# Shaping a minibinder against a Kunitz domain protein

The target is a BPTI/Kunitz inhibitor domain-containing protein from Rhabditomorpha, and the sequence used may be just one domain of it. The site combines a helix and its flanking loops near the C-terminus with a neighbouring strand.

Target sequence: MDGPAFTCPLPEGSGSQMIYRNKSQITFCKTESNDVCPIDYECIQALSPPYDENTPDGVCCPTRETSCAMPIADHKNDGGRLRRWGFNGHRCVAFSWNPERPSTANNFKTKLHCEYSCINDLGFL

Starting binder, 87 residues: HIRHYTRAELREIHRRHMEEDNYYGFVRVVVRSGDPEVGELALEFLRDSLAAARAALAADPGSLDARDRVNNLETAIDMVERFIAAQ

Predicted complex (target, then binder):
């Protein structure tokens, strides 16, 4: 194993695209302190974080609010074959996604996940 | 406040919401009930719908609508399970 698996939660299936990089270098963070991620990003823990307390355990990923505000990258004319959902400012809408093309974090596997993340008036989740 | 729904009432609410593919609206009814027993009953109905959706997807594996229905029902079940666990 070459170290902890780092990914962002969105888009599911291409999580490394959204990891924050400063001059092409990943900014690693500690989830307990979260002081190093830029505005609009939050520290997301790796799936198998290291036990060493001095070793960063996460990467900076767009916040939920920022994800909902990013443009929808609709690939219907660029090889998009997967149906995904994104928030357009008013509601969650379907679009065509190609994981091999540039994406944004406004890209949810289900309509329900998009609605929970971007419209959310349930308060317990 | 806890809202109590009879089995028949919740079944009709579920049927109406599934007819419109309104998974969020159904989960909202369950969550706003504040009642884990409503949650358990909702799981029964959602699991029945999921079984039917999986059968439909198996019969037409290329259907995006069938795949979306399965994915949304799985997400809805997870949300209701989390609601119940939080009580």
């Amino acid at each position: 194993m070459d170290g902890p698996a780092f990914t962002c939660p969105l888009p599911e299936g291409s999580g490394s695209q959204m990891i924050y990089r400063n001059k092409s270098q990943i900014t690693f963070c500690k989830t307990e302190s979260n002081d190093v991620c830029p505005i609009d990003y939050e520290c997301i823990q790796a799936l198998s974080p290291p036990y060493d307390e001095n070793t960063p355990d996460g990467v900076c990923c767009p916040t939920r609010e920022t994800s909902c505000a990013m443009p929808i990258a609709d690939h219907k004319n660029d090889g998009g074959r997967l149906r995904r959902w994104g928030f357009n400012g008013h509601r969650c809408v379907a679009f065509s996604w190609n994981p091999e093309r540039p994406s944004t974090a406004n890209n949810f596997k289900t309509k329900l996940h998009c609605e929970y993340s971007c419209i959310n008036d349930l308060g317990f989740l | 406040h806890i809202r109590h729904y009879t089995r028949a009432e919740l079944r009709e609410i579920h049927r109406r919401h599934m007819e419109e593919d309104n998974y969020y609206g159904f989960v909202r009814v369950v969550v706003r009930s504040g009642d884990p027993e409503v949650g358990e009953l909702a799981l029964e109905f959602l699991r029945d719908s999921l079984a039917a959706a999986r059968a439909a997807l198996a019969a037409d594996p290329g259907s995006l609508d069938a795949r979306d229905r399965v994915n949304n029902l799985e997400t809805a079940i997870d949300m209701v399970e989390r609601f119940i666990a939080a009580q």

The binder initially faces the site with helices 2 and 4. Its Y24, T75 and M79 gather around target L112, its R28 and R32 pair with target D121, and its D65 and D68 pair with target R83.

All structures and binding effects here are computational judgments of a modelled interface, not measurements. Each candidate carries one or two replacements in the binder and is compared with the parent, the best design up to that point.

## Candidate 1

Q: What does L64->D do in helix 4?

A: It is predicted to strengthen binding. L64 only rests against target R83, whereas aspartate keeps that contact and adds a salt bridge. Binder D65 gives up its own bridge to R83, and binder Y24 gains contact with target D121. Position 64 may be the better place from which to meet the arginine's positive charge. This candidate becomes the parent.

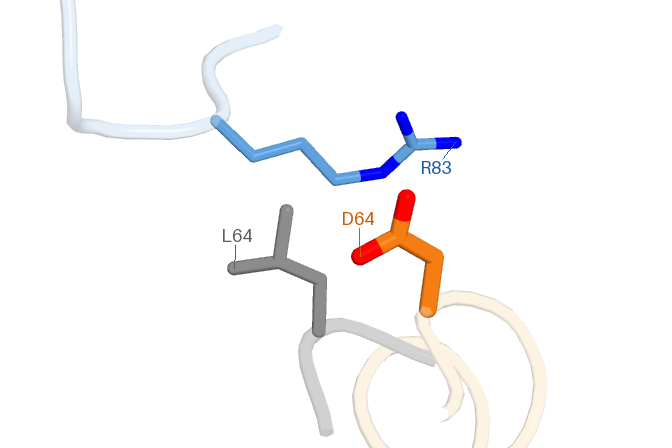
L64->D beside target R83, with the old side chain in gray, the new one in orange and target residues in blue. Dashes in these pictures mark polar contacts in a single prediction; only those that persist from model to model count as bonds in the text.

## Candidate 2

Q: How does T75->S, in helix 4, fare?

A: It underperforms in silico by a wide margin. T75 hydrogen-bonds to target T110 and nestles against target L112 and H113, but the serine version cannot be placed reliably. Serine keeps the hydroxyl and lacks the methyl group, which may fill space and orient the hydrogen bond. The parent stays.

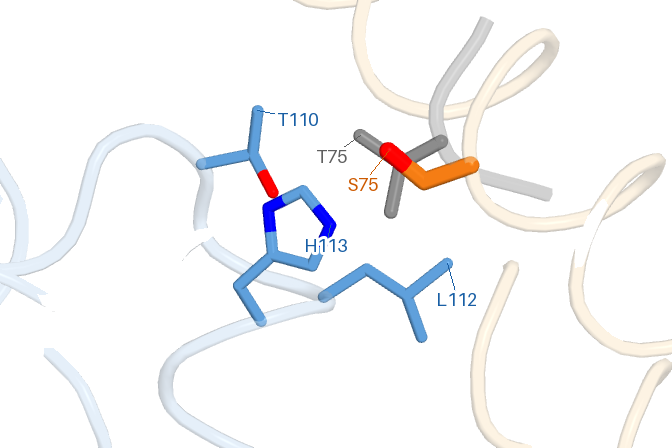
T75->S with target T110, L112 and H113.

## Candidate 3

Q: What follows from combining M79->I and R82->Q in helix 4?

A: The pair is predicted to be beneficial. Like methionine, I79 lies against target L112 and Y116, while Q82 drops the arginine's contact with target L125. Binder V31 now meets target L122, and binder Y24 leaves target D121. The stiffer isoleucine may suit this hydrophobic patch, but neither replacement can be credited alone. Both are carried forward.

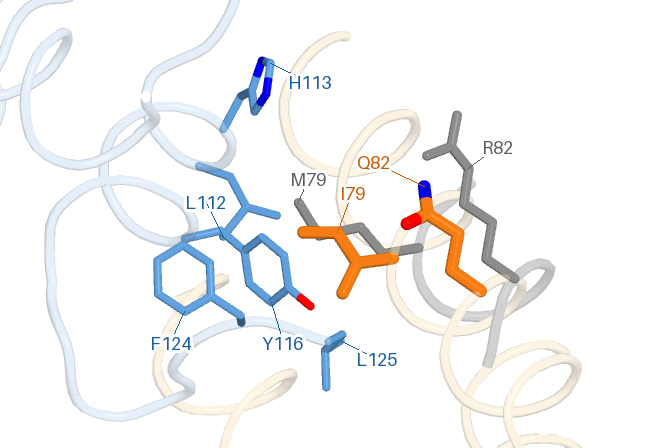
M79->I and R82->Q with target L112, H113, Y116, F124 and L125.

## Candidate 4

Q: What happens with Y23->W and Y24->L in helix 2?

A: Together they are predicted to weaken binding greatly. Y23 contacts target L112, which W23 merely grazes. Y24 spans target L112, E115, Y116 and L122, of which L24 retains only L112. The binder shifts, breaking its R28 salt bridge to target D121 and its V31 contact with target L122. This candidate alone cannot tell us which replacement is responsible, and the parent stands.

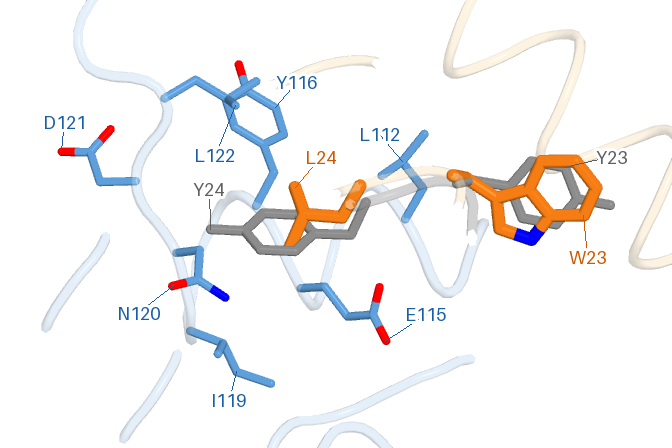
Y23->W and Y24->L near target L112, E115, Y116, D121 and L122.

## Candidate 5

Q: How do Y24->V in helix 2 and I79->H in helix 4 compare with the parent?

A: They are predicted to be strongly deleterious. Both original side chains cover target L112 and Y116, and the variant has no dependable binding position. Valine is short and histidine fairly polar, so the hydrophobic patch may lose cover from both sides at once. Neither is kept.

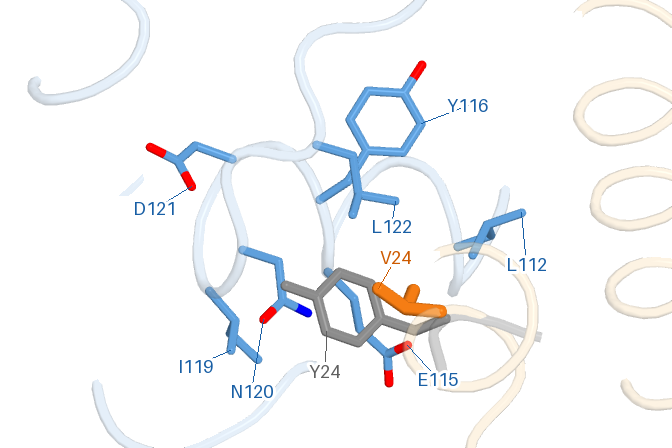
Y24->V near target L112, E115, Y116 and L122.

## Candidate 6

Q: What is the effect of Y24->W with R28->Y in helix 2?

A: This candidate underperforms in silico. W24 keeps the tyrosine's partners and adds target N120. Y28, however, forfeits the arginine's salt bridge to target D121 and hardly reaches target L122. Elsewhere, binder Y23 and V31 lose contacts while D64, D68 and I79 gain some. The missing charge pair is a plausible cause, though tryptophan's bulk could contribute. The parent is retained.

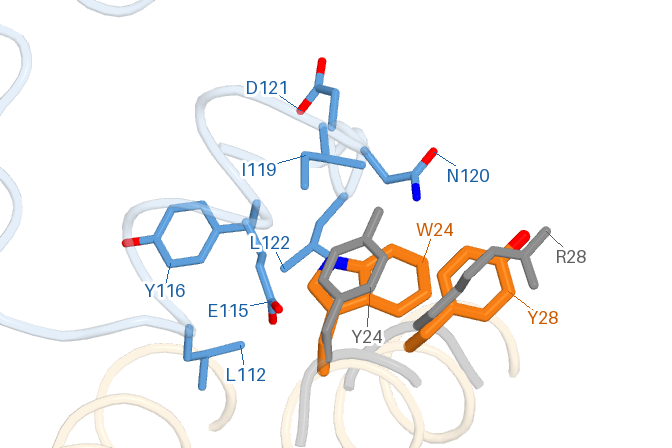
Y24->W and R28->Y with target L112, Y116, N120, D121 and L122.

## Candidate 7

Q: What does D68->E do in helix 4?

A: It is predicted to weaken binding. Both acids form a salt bridge with target R83, so the contacts do not explain the difference. Glutamate's extra methylene might make the pairing less well positioned or more costly to hold still. D68 stays.

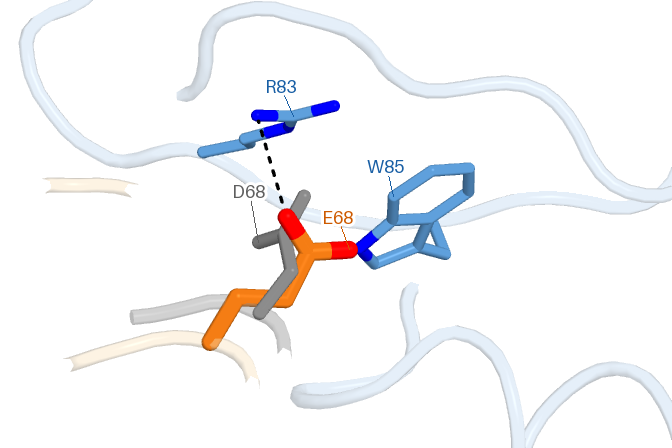
D68->E beside target R83 and W85.

## Candidate 8

Q: How does I79->F, in helix 4, turn out?

A: The replacement is predicted to be deleterious. The ring adds target H113 and L125 to isoleucine's partners, L112 and Y116, and binder D64 and D68 fit more closely against target R83. But binder Y23 and V31 lose their contacts, and binder D78 comes near target E12, another negative charge. The larger side chain may push the binder into a less favorable seat. I79 remains.

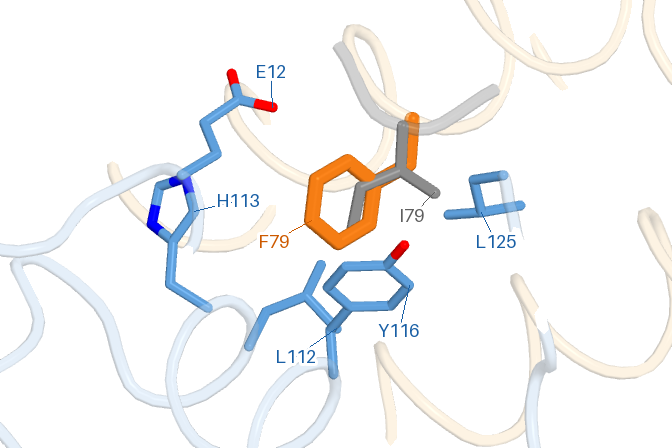
I79->F with target E12, L112, H113, Y116 and L125.

## Candidate 9

Q: What does Y24->L do on its own?

A: It outperforms the parent in silico and takes its place. Leucine keeps target L112, E115 and Y116 but releases target L122, as does binder V31. Binder R28 gains a hydrogen bond to the backbone of target I119, and binder D64 settles against target R83. Leucine may cover the patch while leaving R28 more room. Candidate 4 had the same parent and also carried L24, so its large drop points to W23, at least in that combination.

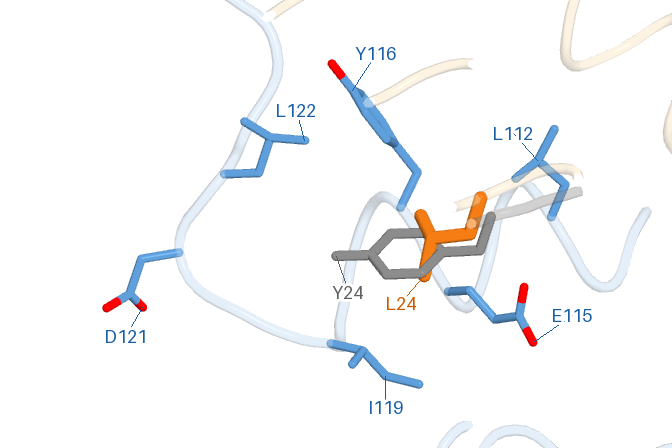
Y24->L with target L112, E115, Y116, I119, D121 and L122.

## Candidate 10

Q: What comes of N72->I and A86->S in helix 4?

A: Predicted binding is much weaker. N72 hydrogen-bonds to the backbone of target L112, whereas isoleucine can only touch that residue. The binder moves, separating its D64 from target R83 and its N71 from target T110. Position 86 has no lasting contact in either form, so the lost hydrogen bond is the likelier cause, though it is not isolated. Both replacements are dropped.

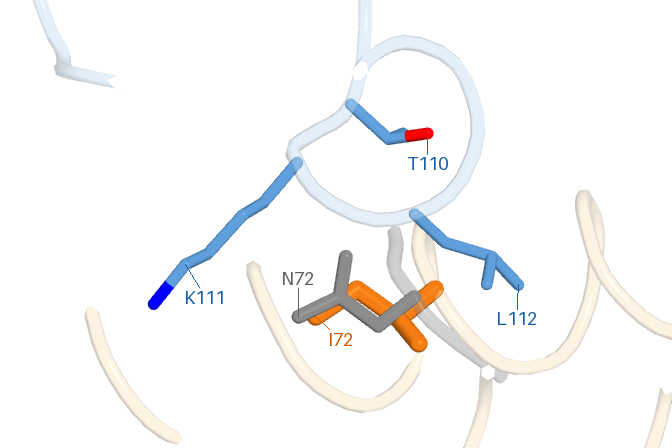
N72->I beside target T110, K111 and L112.

## Candidate 11

Q: What happens when D64->L restores the starting residue?

A: The reversal is predicted to be highly deleterious. Leucine cannot form aspartate's salt bridge and only brushes target R83. Binder N71 also loses target T110, and binder N72 fits less closely against target L112. In agreement with candidate 1, the charge pair appears to steady this stretch of helix 4. The parent keeps D64.

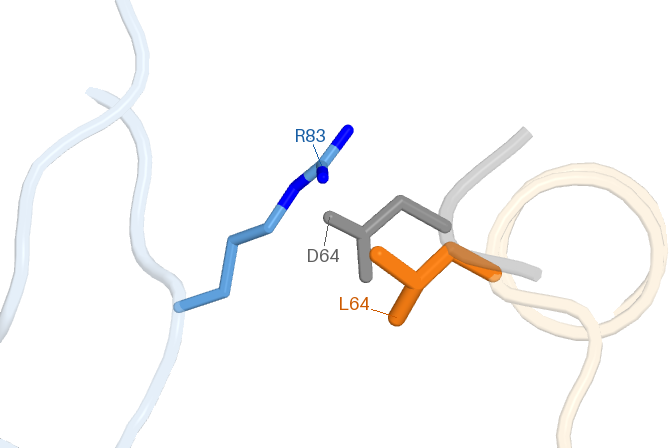
D64->L beside target R83.

## Candidate 12

Q: How does N71->A, in helix 4, compare?

A: It underperforms in silico. Asparagine and alanine both touch target T110, so the contacts offer no clear explanation. The larger, polar side chain may simply match the threonine's surface better. N71 is retained.

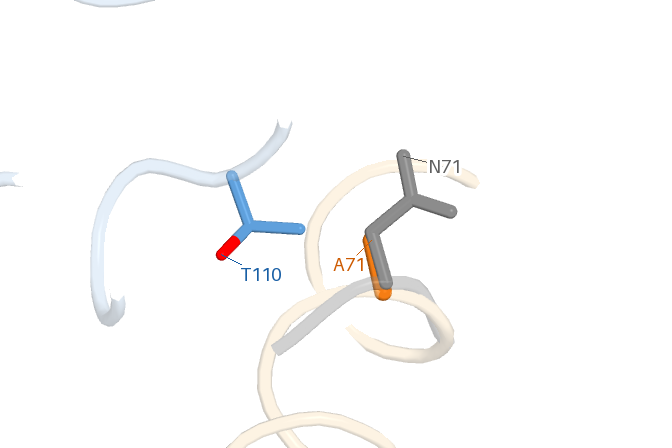
N71->A beside target T110.

## Candidate 13

Q: What do Y23->R in helix 2 and N72->D in helix 4 do together?

A: They are predicted to strengthen binding. R23 touches target L112 as tyrosine did, presumably through its hydrocarbon stem. D72 preserves the hydrogen bond to the L112 backbone, adds one to the backbone of target K111, and leans against both residues. A carboxylate is well suited to accepting bonds from backbone NH groups near the start of a helix. That may explain the gain, although R23 could share in it. This is the new parent.

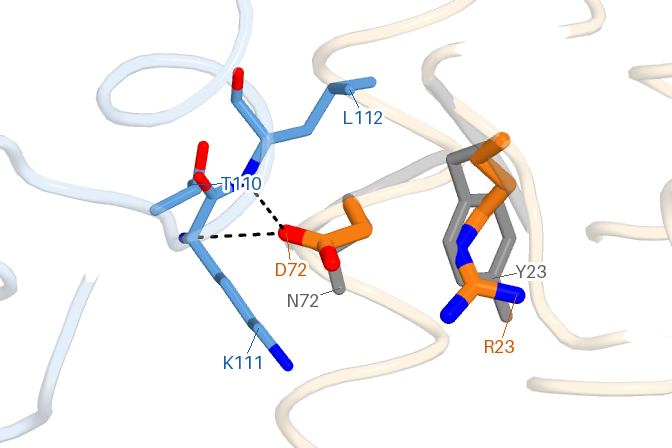
Y23->R and N72->D with target T110, K111 and L112.

## Candidate 14

Q: How do R32->D in helix 2 and D68->E in helix 4 fare?

A: The combination is predicted to be deleterious. D32 loses the arginine's salt bridge to target D121, and E68 trades the bridge to target R83 for contact with target W85. Binder R28 picks up target N120, but R23, D64 and D72 each lose some contact. Since E68 already underperformed alone, the cost of reversing the charge at 32 is uncertain. The parent is unchanged.

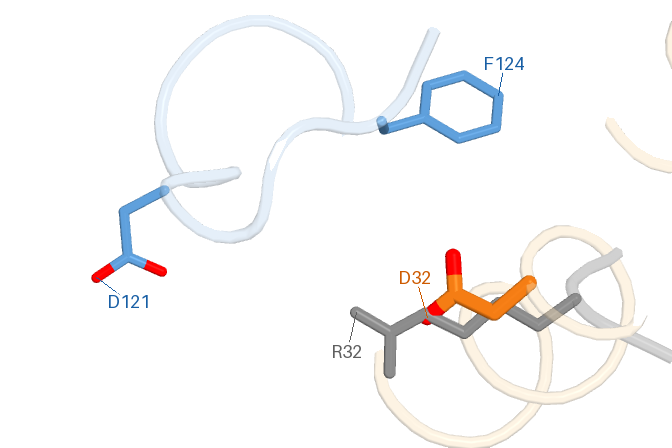
R32->D near target D121 and F124.

## Candidate 15

Q: What is the result of R32->Q with D72->N?

A: Binding is predicted to weaken. Neutral Q32 no longer engages target D121. N72 keeps the backbone hydrogen bonds to target K111 and L112 but sits less snugly against K111. Binder R23 leaves target L112, while binder R28 gains target N120. Either lost charge could matter, and the persisting bonds show that aspartate is not required to make them. R32 and D72 stay.

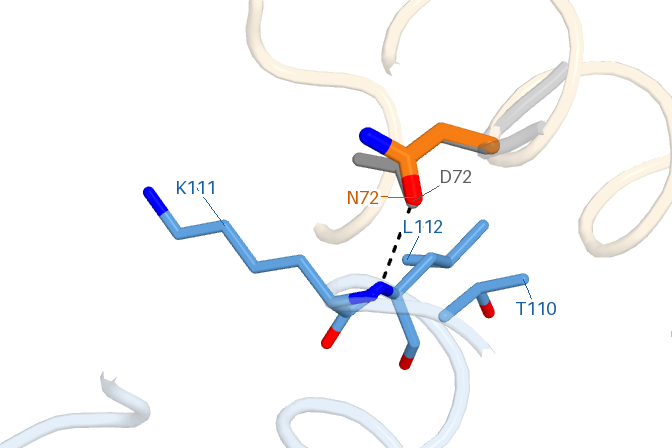
D72->N with target T110, K111 and L112.

## Candidate 16

Q: What about R28->L in helix 2 with I79->F in helix 4?

A: The pair underperforms in silico. L28 touches target Y116 but gives up the arginine's salt bridge to target D121 and hydrogen bond to the target I119 backbone. F79 again adds target H113, while binder R23 and D72 lose contact. Extra hydrophobic surface seems not to repay these losses, though F79 was unfavorable alone and blame cannot be divided. Neither is carried forward.

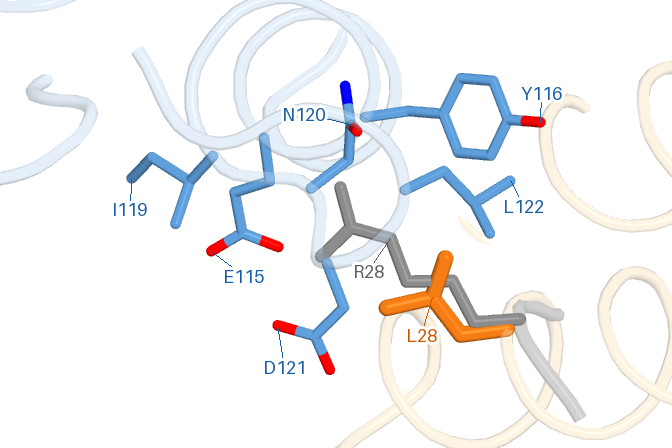
R28->L near target Y116, I119 and D121.

## Candidate 17

Q: What follows from V27->A in helix 2 and D68->S in helix 4?

A: A large loss of binding is predicted. In the parent, V27 rests on target Y116 and D68 pairs with target R83. With both shortened, the binder has no trustworthy placement. Removing hydrophobic cover and a charge together may loosen both helices, but their separate costs are unknown. The parent holds.

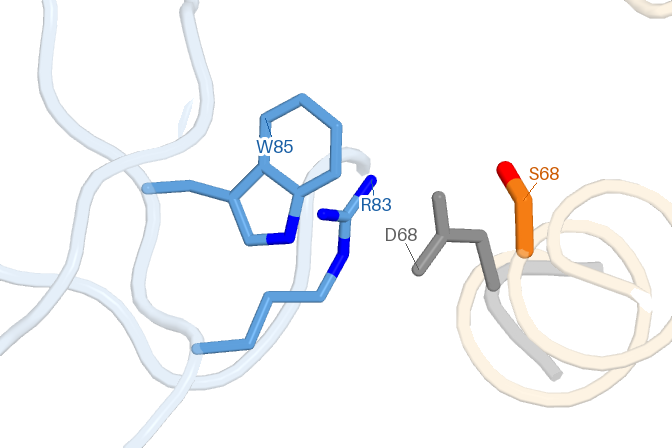
D68->S, with the variant laid onto the parent's pose, beside target R83 and W85.

## Candidate 18

Q: What does D68->N do alone?

A: It is predicted to be deleterious. Asparagine is about the size of aspartate but uncharged, and the salt bridge to target R83 dwindles to a faint contact. Binder R23, D64 and D72 also lose some contact. Alongside candidate 7, this suggests that both charge and length matter here. D68 is kept.

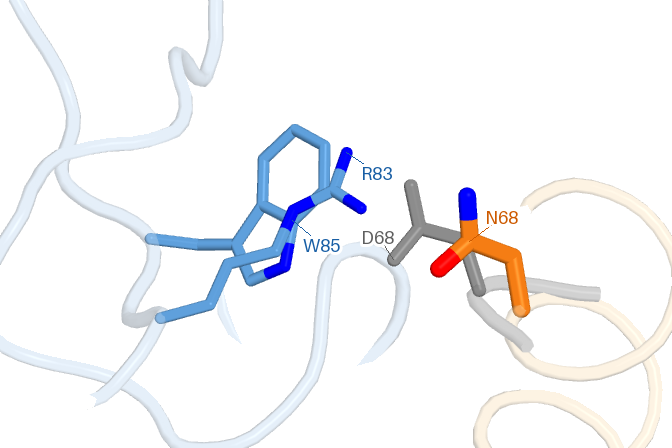
D68->N beside target R83 and W85.

## Candidate 19

Q: How does D64->E, in helix 4, compare with the parent?

A: It is predicted to be neutral. Glutamate lies against target R83 and forms a salt bridge just as aspartate does. Position 64 seems to need the charge while tolerating either length. With no clear gain, the parent stays.

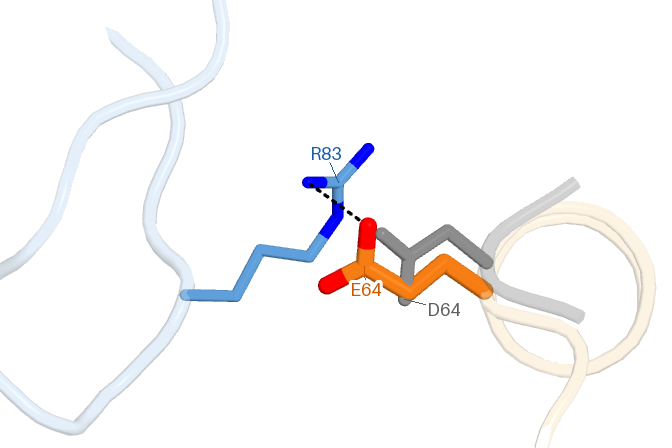
D64->E beside target R83.

## The resulting design

Candidate 13 is the best overall. It carries Y23->R, Y24->L, L64->D, N72->D, M79->I and R82->Q, has a confidently modelled interface, and far outperforms the start in silico.

Final sequence: HIRHYTRAELREIHRRHMEEDNRLGFVRVVVRSGDPEVGELALEFLRDSLAAARAALAADPGSDDARDRVNDLETAIDIVEQFIAAQ

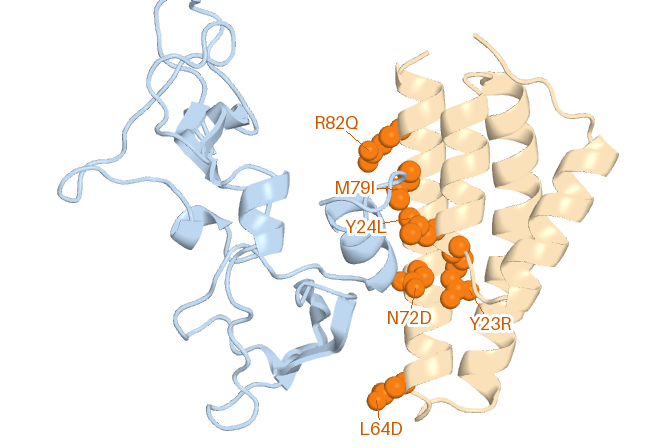
The final complex, with the target in pale blue, the binder in pale orange and side chains that differ from the start as orange spheres.

## What this target wants from a binder

The predictions favor moderately sized hydrophobic side chains over target L112 and Y116. Binder L24 and I79 cover both, supported by V27 against Y116 and R23 against L112. More contact is not automatically better: F79 underperforms, as do the combinations containing W23 or W24.

Around target T110, K111 and L112, they favor precisely placed polar groups. These are threonine at binder 75, asparagine at 71, and a backbone hydrogen-bond partner at 72, where the best design has aspartate.

On the flanks, they favor complementary charges. Target R83 takes either acid at binder 64 and specifically aspartate at 68. Target D121 pairs with binder R28 and R32, although these were only replaced alongside other residues.

The predictions argue against removing those charges, lengthening D68, trimming T75 or N71, and crowding position 79. Going by paired replacements, they also discourage a nonpolar residue at 72 and thinning the hydrophobic cover over target L112 and Y116.